Substitutions in an antibody Fv against the MPN domain of Clos_1766

The target was the MPN domain of the UPF0758 protein Clos_1766 from Alkaliphilus oremlandii. The site combined its N-terminal segment, several loops, and a strand and helix near its C-terminus. All structures and binding effects described here were computed, not measured.

Target sequence: KIKGPDDVSNLLMEEMRYLNKEIFNILLLTTKHDIIAIENISVGSLNASIVHPREVFNRAIKRSSSAIILAHNHPSGDPNPSGEDINITKRLIEAGNIIGISVLDHIIIGDGVYFSMKEHKLI

Starting Fv: VH: QVQLVQSGAEVKKPGSSVKVSCKASGGTNYPSTMSWVRQAPGQGLEYLGEVFPSIGIANYNKKFKGRVTITADKSTSTAYMELSSLRSEDTAVYYCARLVYSSTSGQKSKEYWGQGTMVTVSS VL: DVVMTQSPLSLPVTLGQPASISCRSSQSVLDSYGNSSLNWFQQRPGQSPRRLIYKASTRDSGVPDRFSGSGSGTDFTLKISRVEAEDVGVYYCMQSVQKFDTFGQGTKLEIK

This is the structural model for those sequences.
Amino acid sequence: KIKGPDDVSNLLMEEMRYLNKEIFNILLLTTKHDIIAIENISVGSLNASIVHPREVFNRAIKRSSSAIILAHNHPSGDPNPSGEDINITKRLIEAGNIIGISVLDHIIIGDGVYFSMKEHKLI
Amino acid sequence: QVQLVQSGAEVKKPGSSVKVSCKASGGTNYPSTMSWVRQAPGQGLEYLGEVFPSIGIANYNKKFKGRVTITADKSTSTAYMELSSLRSEDTAVYYCARLVYSSTSGQKSKEYWGQGTMVTVSS
Amino acid sequence: DVVMTQSPLSLPVTLGQPASISCRSSQSVLDSYGNSSLNWFQQRPGQSPRRLIYKASTRDSGVPDRFSGSGSGTDFTLKISRVEAEDVGVYYCMQSVQKFDTFGQGTKLEIK
């Protein structure tokens, strides 16, 4: 069901593009990439201590997820990642590799634009 | 519309360094990557690396073992490729390329190429 | 490293006839979504390269629909349904699934 970063954008753009705070969500996926759920991990400033592997993978394990996709918005409308966005993503990938739940991508939602970390080979 | 203009041809001695610039006109609020590809006379294309100008992160072809440095100056929309410890086999046309993503659902990407910069390494 | 192998390396074609170029990767080029991260480029004589196809089958903006890409995983084909004089040049496949990209050797298309 999810076949690329544009599918994630299609699902989330309208919900996330106009928000005035950063929202960090995860898409919980089956082995065939069907969506099990979309869950909110945090509201407000995004940093590594707030978006923690324990919180992310607790949700993923409870839903019996095979894989996840990370998504958050930038209220500025600019979807380019910060260094912190990249660091958080790499940490979650490492945790996912240990736990056996793959992190497939991280999508940043701007104002009608998105950025895929996988598409740009940052992960 | 994005246009890429590269610096002029260079003649260099073995062991020296060359720095080629690639200036983007037309600006963009969308994510882009600046890639560098070279082509030796009569030969095929060879990837050197890429930079994401907004955050300055770069990926490199391992073949060059740190001889290549790719940077960007966001304020001038200019990317740079520096190749050190030049050898005669580094004689090539060096191209920059930029990927521009559409901001709408069903996103398509278009890649733009610079005119090429001839670098000649002669003894 | 992922090695990209093209065939043929030289392709003489009669105007108006179809052309087909094959590209094979030494490893799967499937990304995490299951898409093939395989691109096709055209380089006309004396010009910079131009991307024609990405994700194995998606045409770039402004690319004529006589160009089509197909294949998945390791075996890919670029087809030109009716070759025109402007199609003369060298065609390259390239994988982008790894952190650094690799190109095939190129296929020189000529009008005979």
């Amino acid at each position: 069901k999810i076949k690329g970063p544009d599918d994630v954008s299609n699902l989330l753009m309208e919900e996330m593009r106009y928000l005035n705070k950063e929202i960090f969500n995860i898409l919980l996926l089956t082995t065939k990439h069907d969506i099990i759920a979309i869950e909110n991990i945090s509201v407000g400033s995004l940093n590594a201590s707030i978006v923690h592997p324990r919180e992310v993978f607790n949700r993923a394990i409870k839903r019996s997820s095979s894989a996840i996709i990370l998504a958050h918005n930038h209220p500025s409308g600019d979807p380019n990642p910060s260094g912190e966005d990249i660091n958080i993503t790499k940490r979650l990938i490492e945790a996912g590799n240990i736990i056996g739940i793959s992190v497939l991508d991280h999508i940043i939602i701007g104002d009608g634009v998105y950025f895929s970390m996988k598409e740009h080979k940052l992960i | 519309q994005v246009q890429l203009v590269q610096s002029g041809a260079e003649v260099k001695k073995p062991g020296s360094s060359v720095k080629v610039s690639c200036k983007a006109s037309g600006g963009t609020n969308y994510p882009s990557t600046m890639s560098w590809v070279r082509q030796a006379p009569g030969q095929g294309l060879e990837y050197l690396g890429e930079v994401f100008p907004s955050i300055g992160i770069a990926n490199y072809n391992k073949k060059f073992k740190g001889r290549v440095t790719i940077t960007a100056d966001k304020s001038t929309s200019t990317a740079y490729m520096e190749l050190s410890s030049l050898r005669s086999e580094d004689t090539a046309v060096y191209y920059c390329a930029r990927l521009v993503y559409s901001s709408t659902s069903g996103q398509k990407s278009k890649e733009y190429w610079g005119q090429g910069t001839m670098v000649t390494v002669s003894s | 490293d992922v090695v990209m192998t093209q065939s043929p390396l030289s392709l003489p074609v009669t105007l108006g006839q179809p052309a087909s170029i094959s590209c094979r990767s030494s490893q799967s080029v499937l990304d995490s979504y299951g898409n093939s991260s395989l691109n096709w480029f055209q380089q006309r004589p004396g010009q910079s390269p131009r991307r024609l196809i990405y994700k194995a089958s998606t045409r770039d903006s402004g690319v004529p629909d006589r160009f089509s890409g197909s294949g998945s995983g390791t075996d890919f084909t670029l087809k030109i349904s009716r070759v025109e004089a402007e199609d003369v040049g060298v065609y390259y496949c390239m994988q982008s699934v790894q952190k650094f990209d690799t190109f095939g050797q190129g296929t020189k298309l000529e009008i005979k």

Numbering is sequential along each chain. Binder residues carry the prefix VH or VL, and residues without one belong to the target. In the starting model, VL CDR1 lay against I2 to P5, L104 and D105, VH CDR2 met N80, P81 and F115, and both chains reached E119 and K121. Each mutant was made from and compared with the reference, meaning the best design so far, initially the starting Fv.

The first mutant, VH Y101H, replaced a CDR3 tyrosine that rested against E119. It was predicted to be neutral and was not kept. The histidine lay against K121 instead, so the smaller ring may have traded one contact for a comparable one.

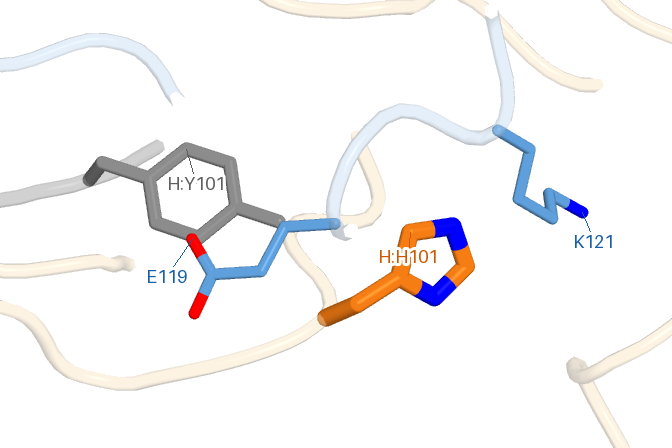
VH Y101H near target E119 and K121 (blue), with the old side chain (gray) overlaid on the pose of the new one (orange). Dashes in these pictures mark polar contacts in a single prediction; the text follows the consensus of the predictions, so the two can differ.

VH P31L + VH E50L + VL Y33L changed a CDR1 proline that grazed N80, a CDR2 glutamate salt-bridged to K121, and a CDR1 tyrosine that contacted I2 to P5 and I69 and hydrogen-bonded to D105. The mutant scored far below the reference and could not be placed reliably on the target. Leucine can form neither a salt bridge nor a side-chain hydrogen bond, a plausible cause, although the individual effects were not separated.

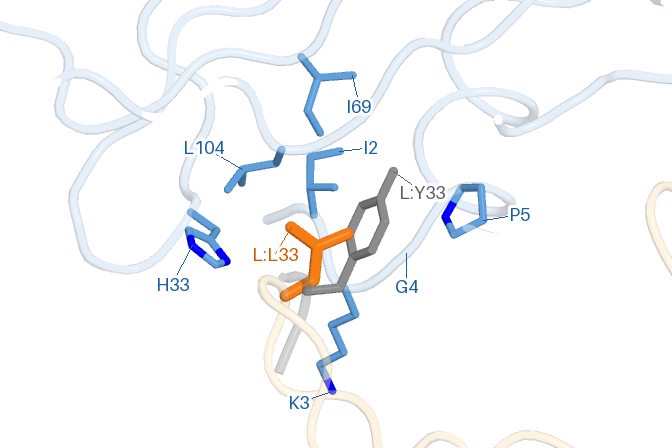
VL Y33L with target I2, K3, G4, P5, H33, I69 and L104.

VH N59Y altered a CDR2 asparagine at the fringe of K121. The prediction was essentially unchanged, and the reference stayed. The tyrosine reached L122, but this added nonpolar contact evidently brought little net benefit.

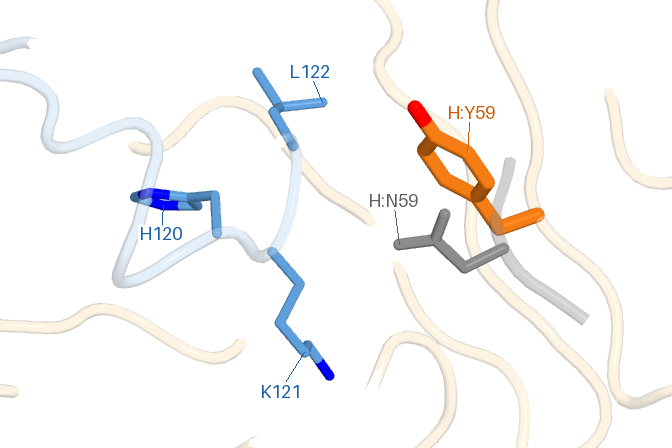
VH N59Y with target H120, K121 and L122.

VL Y33L alone removed the ring that lay along I2 to P5 and bonded to D105. This was a predicted loss. Leucine touched G4, I69 and L104 but gave up I2, K3, P5 and D105, and neighbouring VL S32 lost its hold on L104. The patch probably suits a broad ring with a polar tip. The loss was smaller than in the triple mutant, suggesting that one or both VH substitutions had also contributed there.

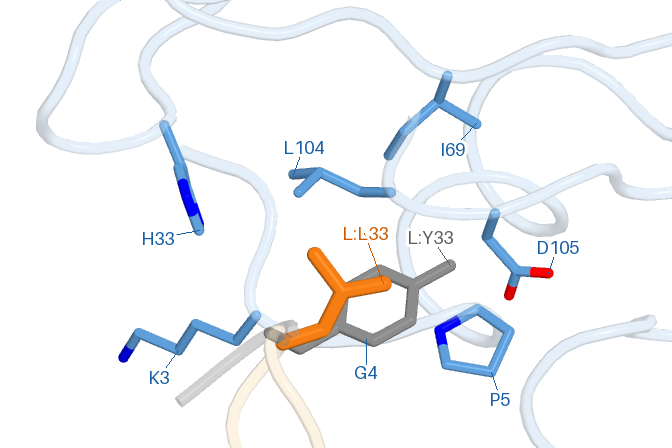
VL Y33L with target K3, G4, P5, H33, I69, L104 and D105.

VH S103L replaced a CDR3 serine that had no consistent partner on the target. It scored level with the reference and was set aside. Leucine met V113, a reasonable hydrophobic pairing that apparently added little.

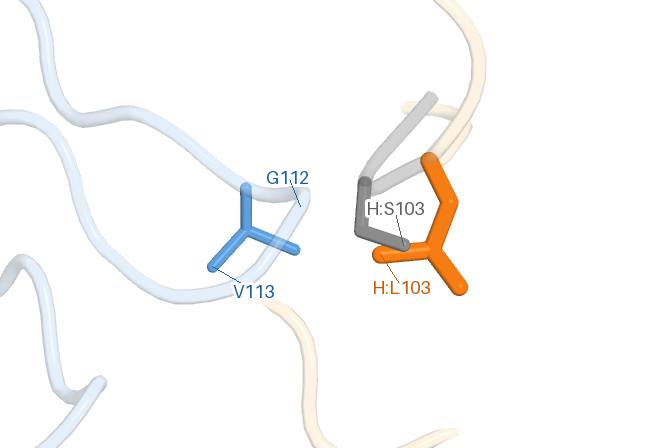
VH S103L with target G112 and V113.

VH Y30D put an acidic residue in place of a CDR1 tyrosine that made no stable target contact. It came out ahead in the prediction and became the reference. The aspartate only brushed V113, which does not explain the gain. Elsewhere, VH S103 formed a backbone-to-backbone hydrogen bond with Y114, so the effect may have been indirect, through the seating of CDR3.

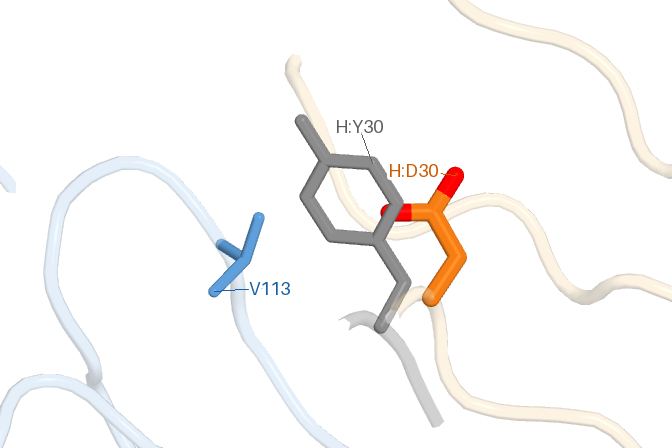
VH Y30D with target V113.

VH Y101H + VH S103T + VL D101N changed both CDR3 loops. The tyrosine had contacted E119 and H120, the serine V113 and the Y114 backbone, and the aspartate had formed a salt bridge with K121. The combination was predicted to be deleterious. Histidine scarcely reached E119 and H120, threonine hydrogen-bonded to D6 and Y114, and asparagine held K121 by a hydrogen bond alone. Losing the charge pair, the ring packing or both may have outweighed the new bonds.

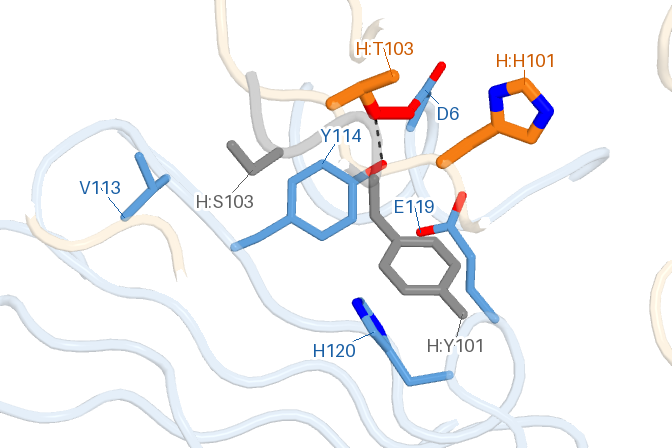
VH S103T and VH Y101H with target D6, V113, Y114, E119 and H120.

VH S103T by itself added a methyl group to the serine beside V113 and Y114. It was neutral in the prediction and was not retained. Threonine preserved both the V113 contact and the backbone bond, which pointed to the other substitutions as likelier causes of the preceding loss.

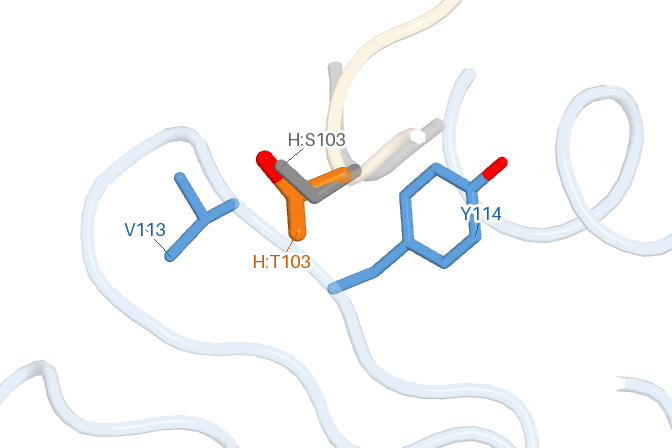
VH S103T with target V113 and Y114.

VH I55V shortened a CDR2 side chain that sat against P81. The mutant scored about the same, so isoleucine stayed. Valine touched P81 and I86, suggesting that either branched hydrophobic residue could cover this nonpolar patch.

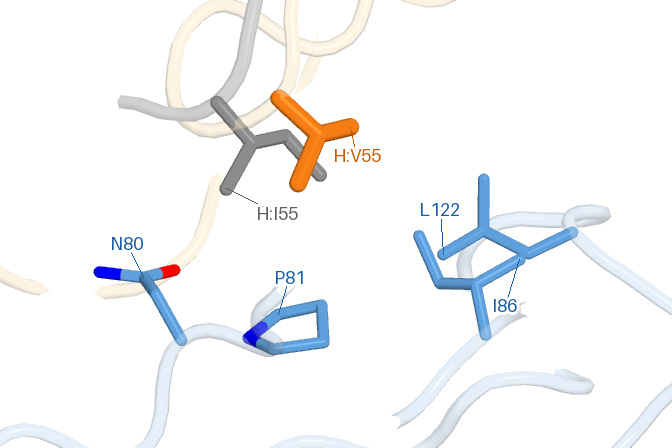
VH I55V with target N80, P81, I86 and L122.

VH S103Y placed an aromatic ring where serine had touched V113 and paired with the Y114 backbone. It came out behind in the prediction. Tyrosine spread over S9, M13 and G112 to Y114 and hydrogen-bonded to N10, but the backbone pairing disappeared, as did the contacts of VH Y101 with H120, VH T104 with V113 and VH S105 with N10. Since leucine and threonine had been tolerated, the larger ring probably gained its contacts by displacing the rest of the loop.

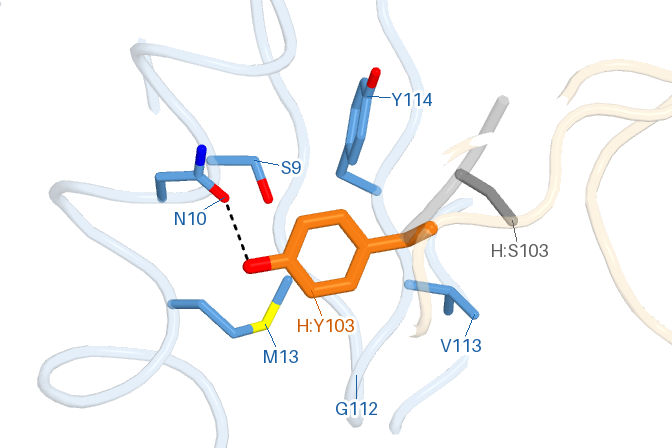
VH S103Y with target S9, N10, M13, G112, V113 and Y114.

VH S102A removed the hydroxyl from a CDR3 serine whose backbone hydrogen-bonded to Y114. The substitution was predicted to be beneficial and joined VH Y30D in the reference. Alanine made only glancing contact with Y114 and E119, so the contacts left this gain unexplained.

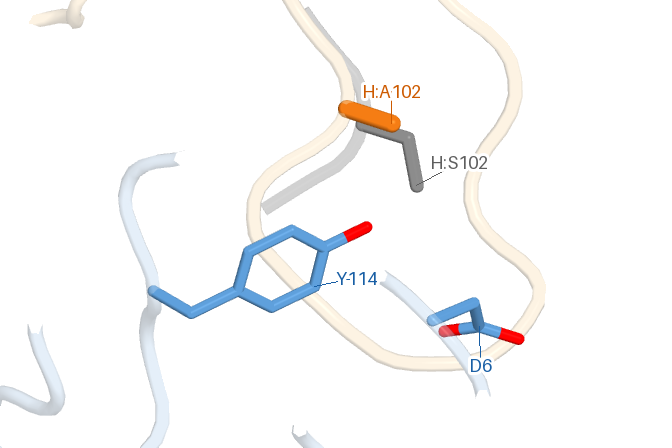
VH S102A with target D6 and Y114.

VH F52I + VH A102S + VH T104G replaced a CDR2 phenylalanine lying against F115 and H120, restored the serine near Y114, and removed a CDR3 side chain that touched V113. This mutant scored above the reference and replaced it. Isoleucine contacted H120 and L122, the restored serine only skimmed Y114, and both VH G104 and VH S105 formed backbone bonds with the G112 backbone. VH Y101 also bonded to the E119 backbone. In exchange, VH S103 lost its bond to Y114, VH S105 its bond to N10, and VL K55 its salt bridge to E119. Glycine's flexibility may have let the loop settle against G112, but no single substitution could be credited.

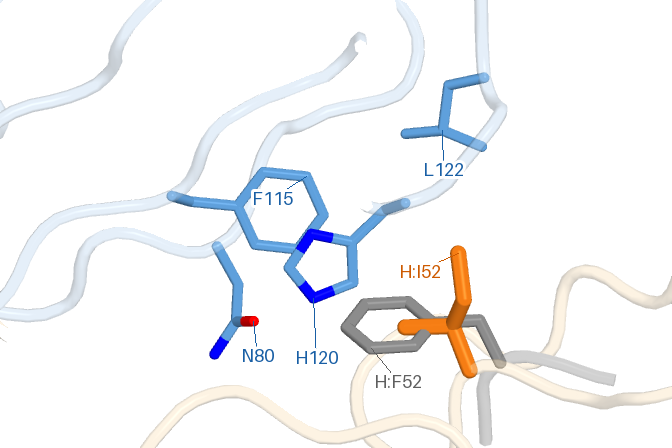
VH F52I with target N80, F115, H120 and L122.

VH Y101H + VH S103T + VL D101N was then made on this reference, where the tyrosine engaged E119 and H120, the serine V113 and the aspartate K121. The result was a predicted loss. Threonine paired with the Y114 backbone, but histidine kept only a faint contact with E119, and the salt bridge again became a hydrogen bond. A looser fit around E119 to K121 would account for both results with this combination.

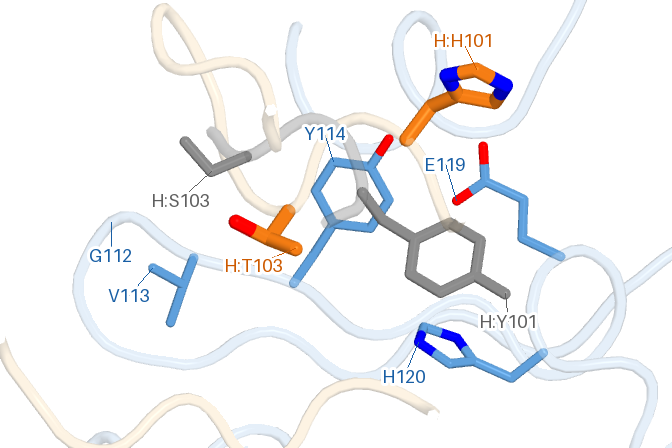
VH S103T and VH Y101H with target G112, V113, Y114, E119 and H120.

VH S103T was also repeated alone, at a serine that now contacted just V113. Neither gain nor loss was predicted, and serine stayed. Threonine made the same contact, consistent with there being room for its methyl group, although VH S105 lost its bond to G112.

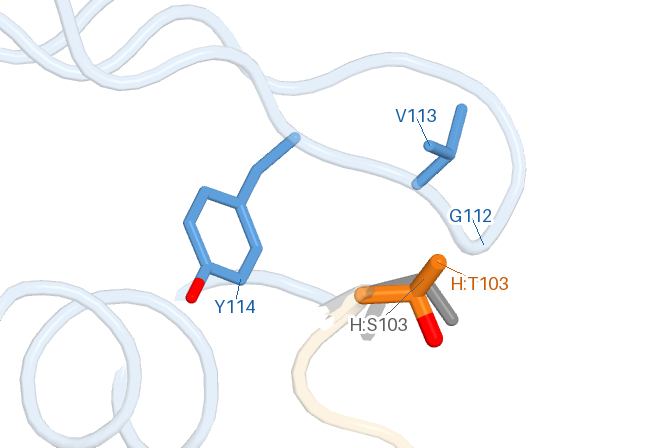
VH S103T with target G112, V113 and Y114.

VH P31R + VL S32F + VL Q98D changed a proline resting on F115, a CDR1 serine bonded to the L104 backbone, and a CDR3 glutamine at the edge of K121. It came out far behind in the prediction. The arginine hydrogen-bonded to the Y114 backbone and, through its own backbone, to H120. Phenylalanine touched L104 and K118 without the serine's bond, and aspartate remained marginal to K121. Losing the rigid proline or the serine hydroxyl could have been costly, but neither change was tested alone.

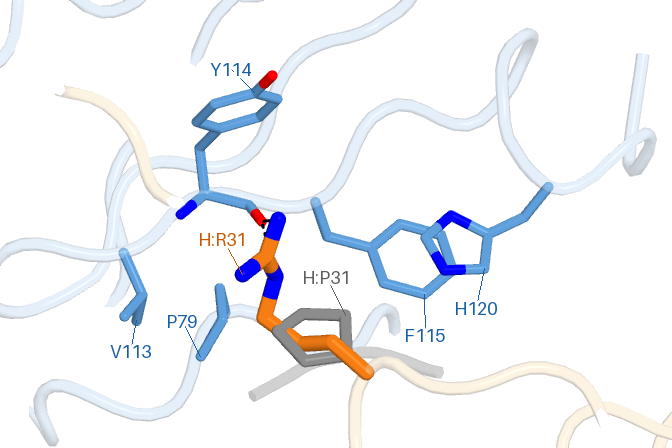
VH P31R with target P79, V113, Y114, F115 and H120.

The best design overall carried VH Y30D + VH F52I + VH T104G, with VH S102 as in the starting Fv. It scored far above the start, and its interface was predicted with confidence.

Final Fv: VH: QVQLVQSGAEVKKPGSSVKVSCKASGGTNDPSTMSWVRQAPGQGLEYLGEVIPSIGIANYNKKFKGRVTITADKSTSTAYMELSSLRSEDTAVYYCARLVYSSGSGQKSKEYWGQGTMVTVSS VL: DVVMTQSPLSLPVTLGQPASISCRSSQSVLDSYGNSSLNWFQQRPGQSPRRLIYKASTRDSGVPDRFSGSGSGTDFTLKISRVEAEDVGVYYCMQSVQKFDTFGQGTKLEIK

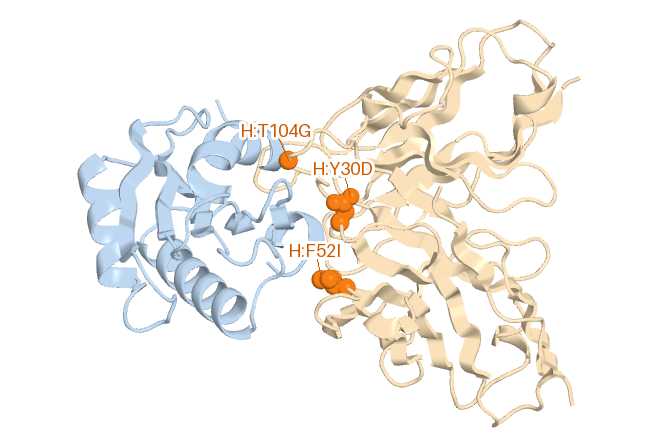
The final complex, with the target pale blue, the binder pale orange and the side chains that differ from the start as orange spheres.

Taken together, the predictions favored a tyrosine at VL 33 to cover the target's N-terminal segment and bond to D105, with the small polar VL S32 and VL N35 bonding to nearby backbone. The best design kept the acidic VH E50 and VL D101 around K121, although neither was varied alone. It covered P81, F115, H120 and L122 with nonpolar residues at VH 31, 52, 55 and 57, and placed VH Y101 against E119 and H120.

The predictions also preferred aspartate to tyrosine at VH 30, and favored a design whose small residues at VH 102 to 105 brought the backbone against G112. They argued against tyrosine at VH 103, leucine at VL 33, and combinations that removed an acidic partner of K121 or put bulky residues at VH 31 and VL 32. Extra contacts alone were no guarantee of a predicted gain.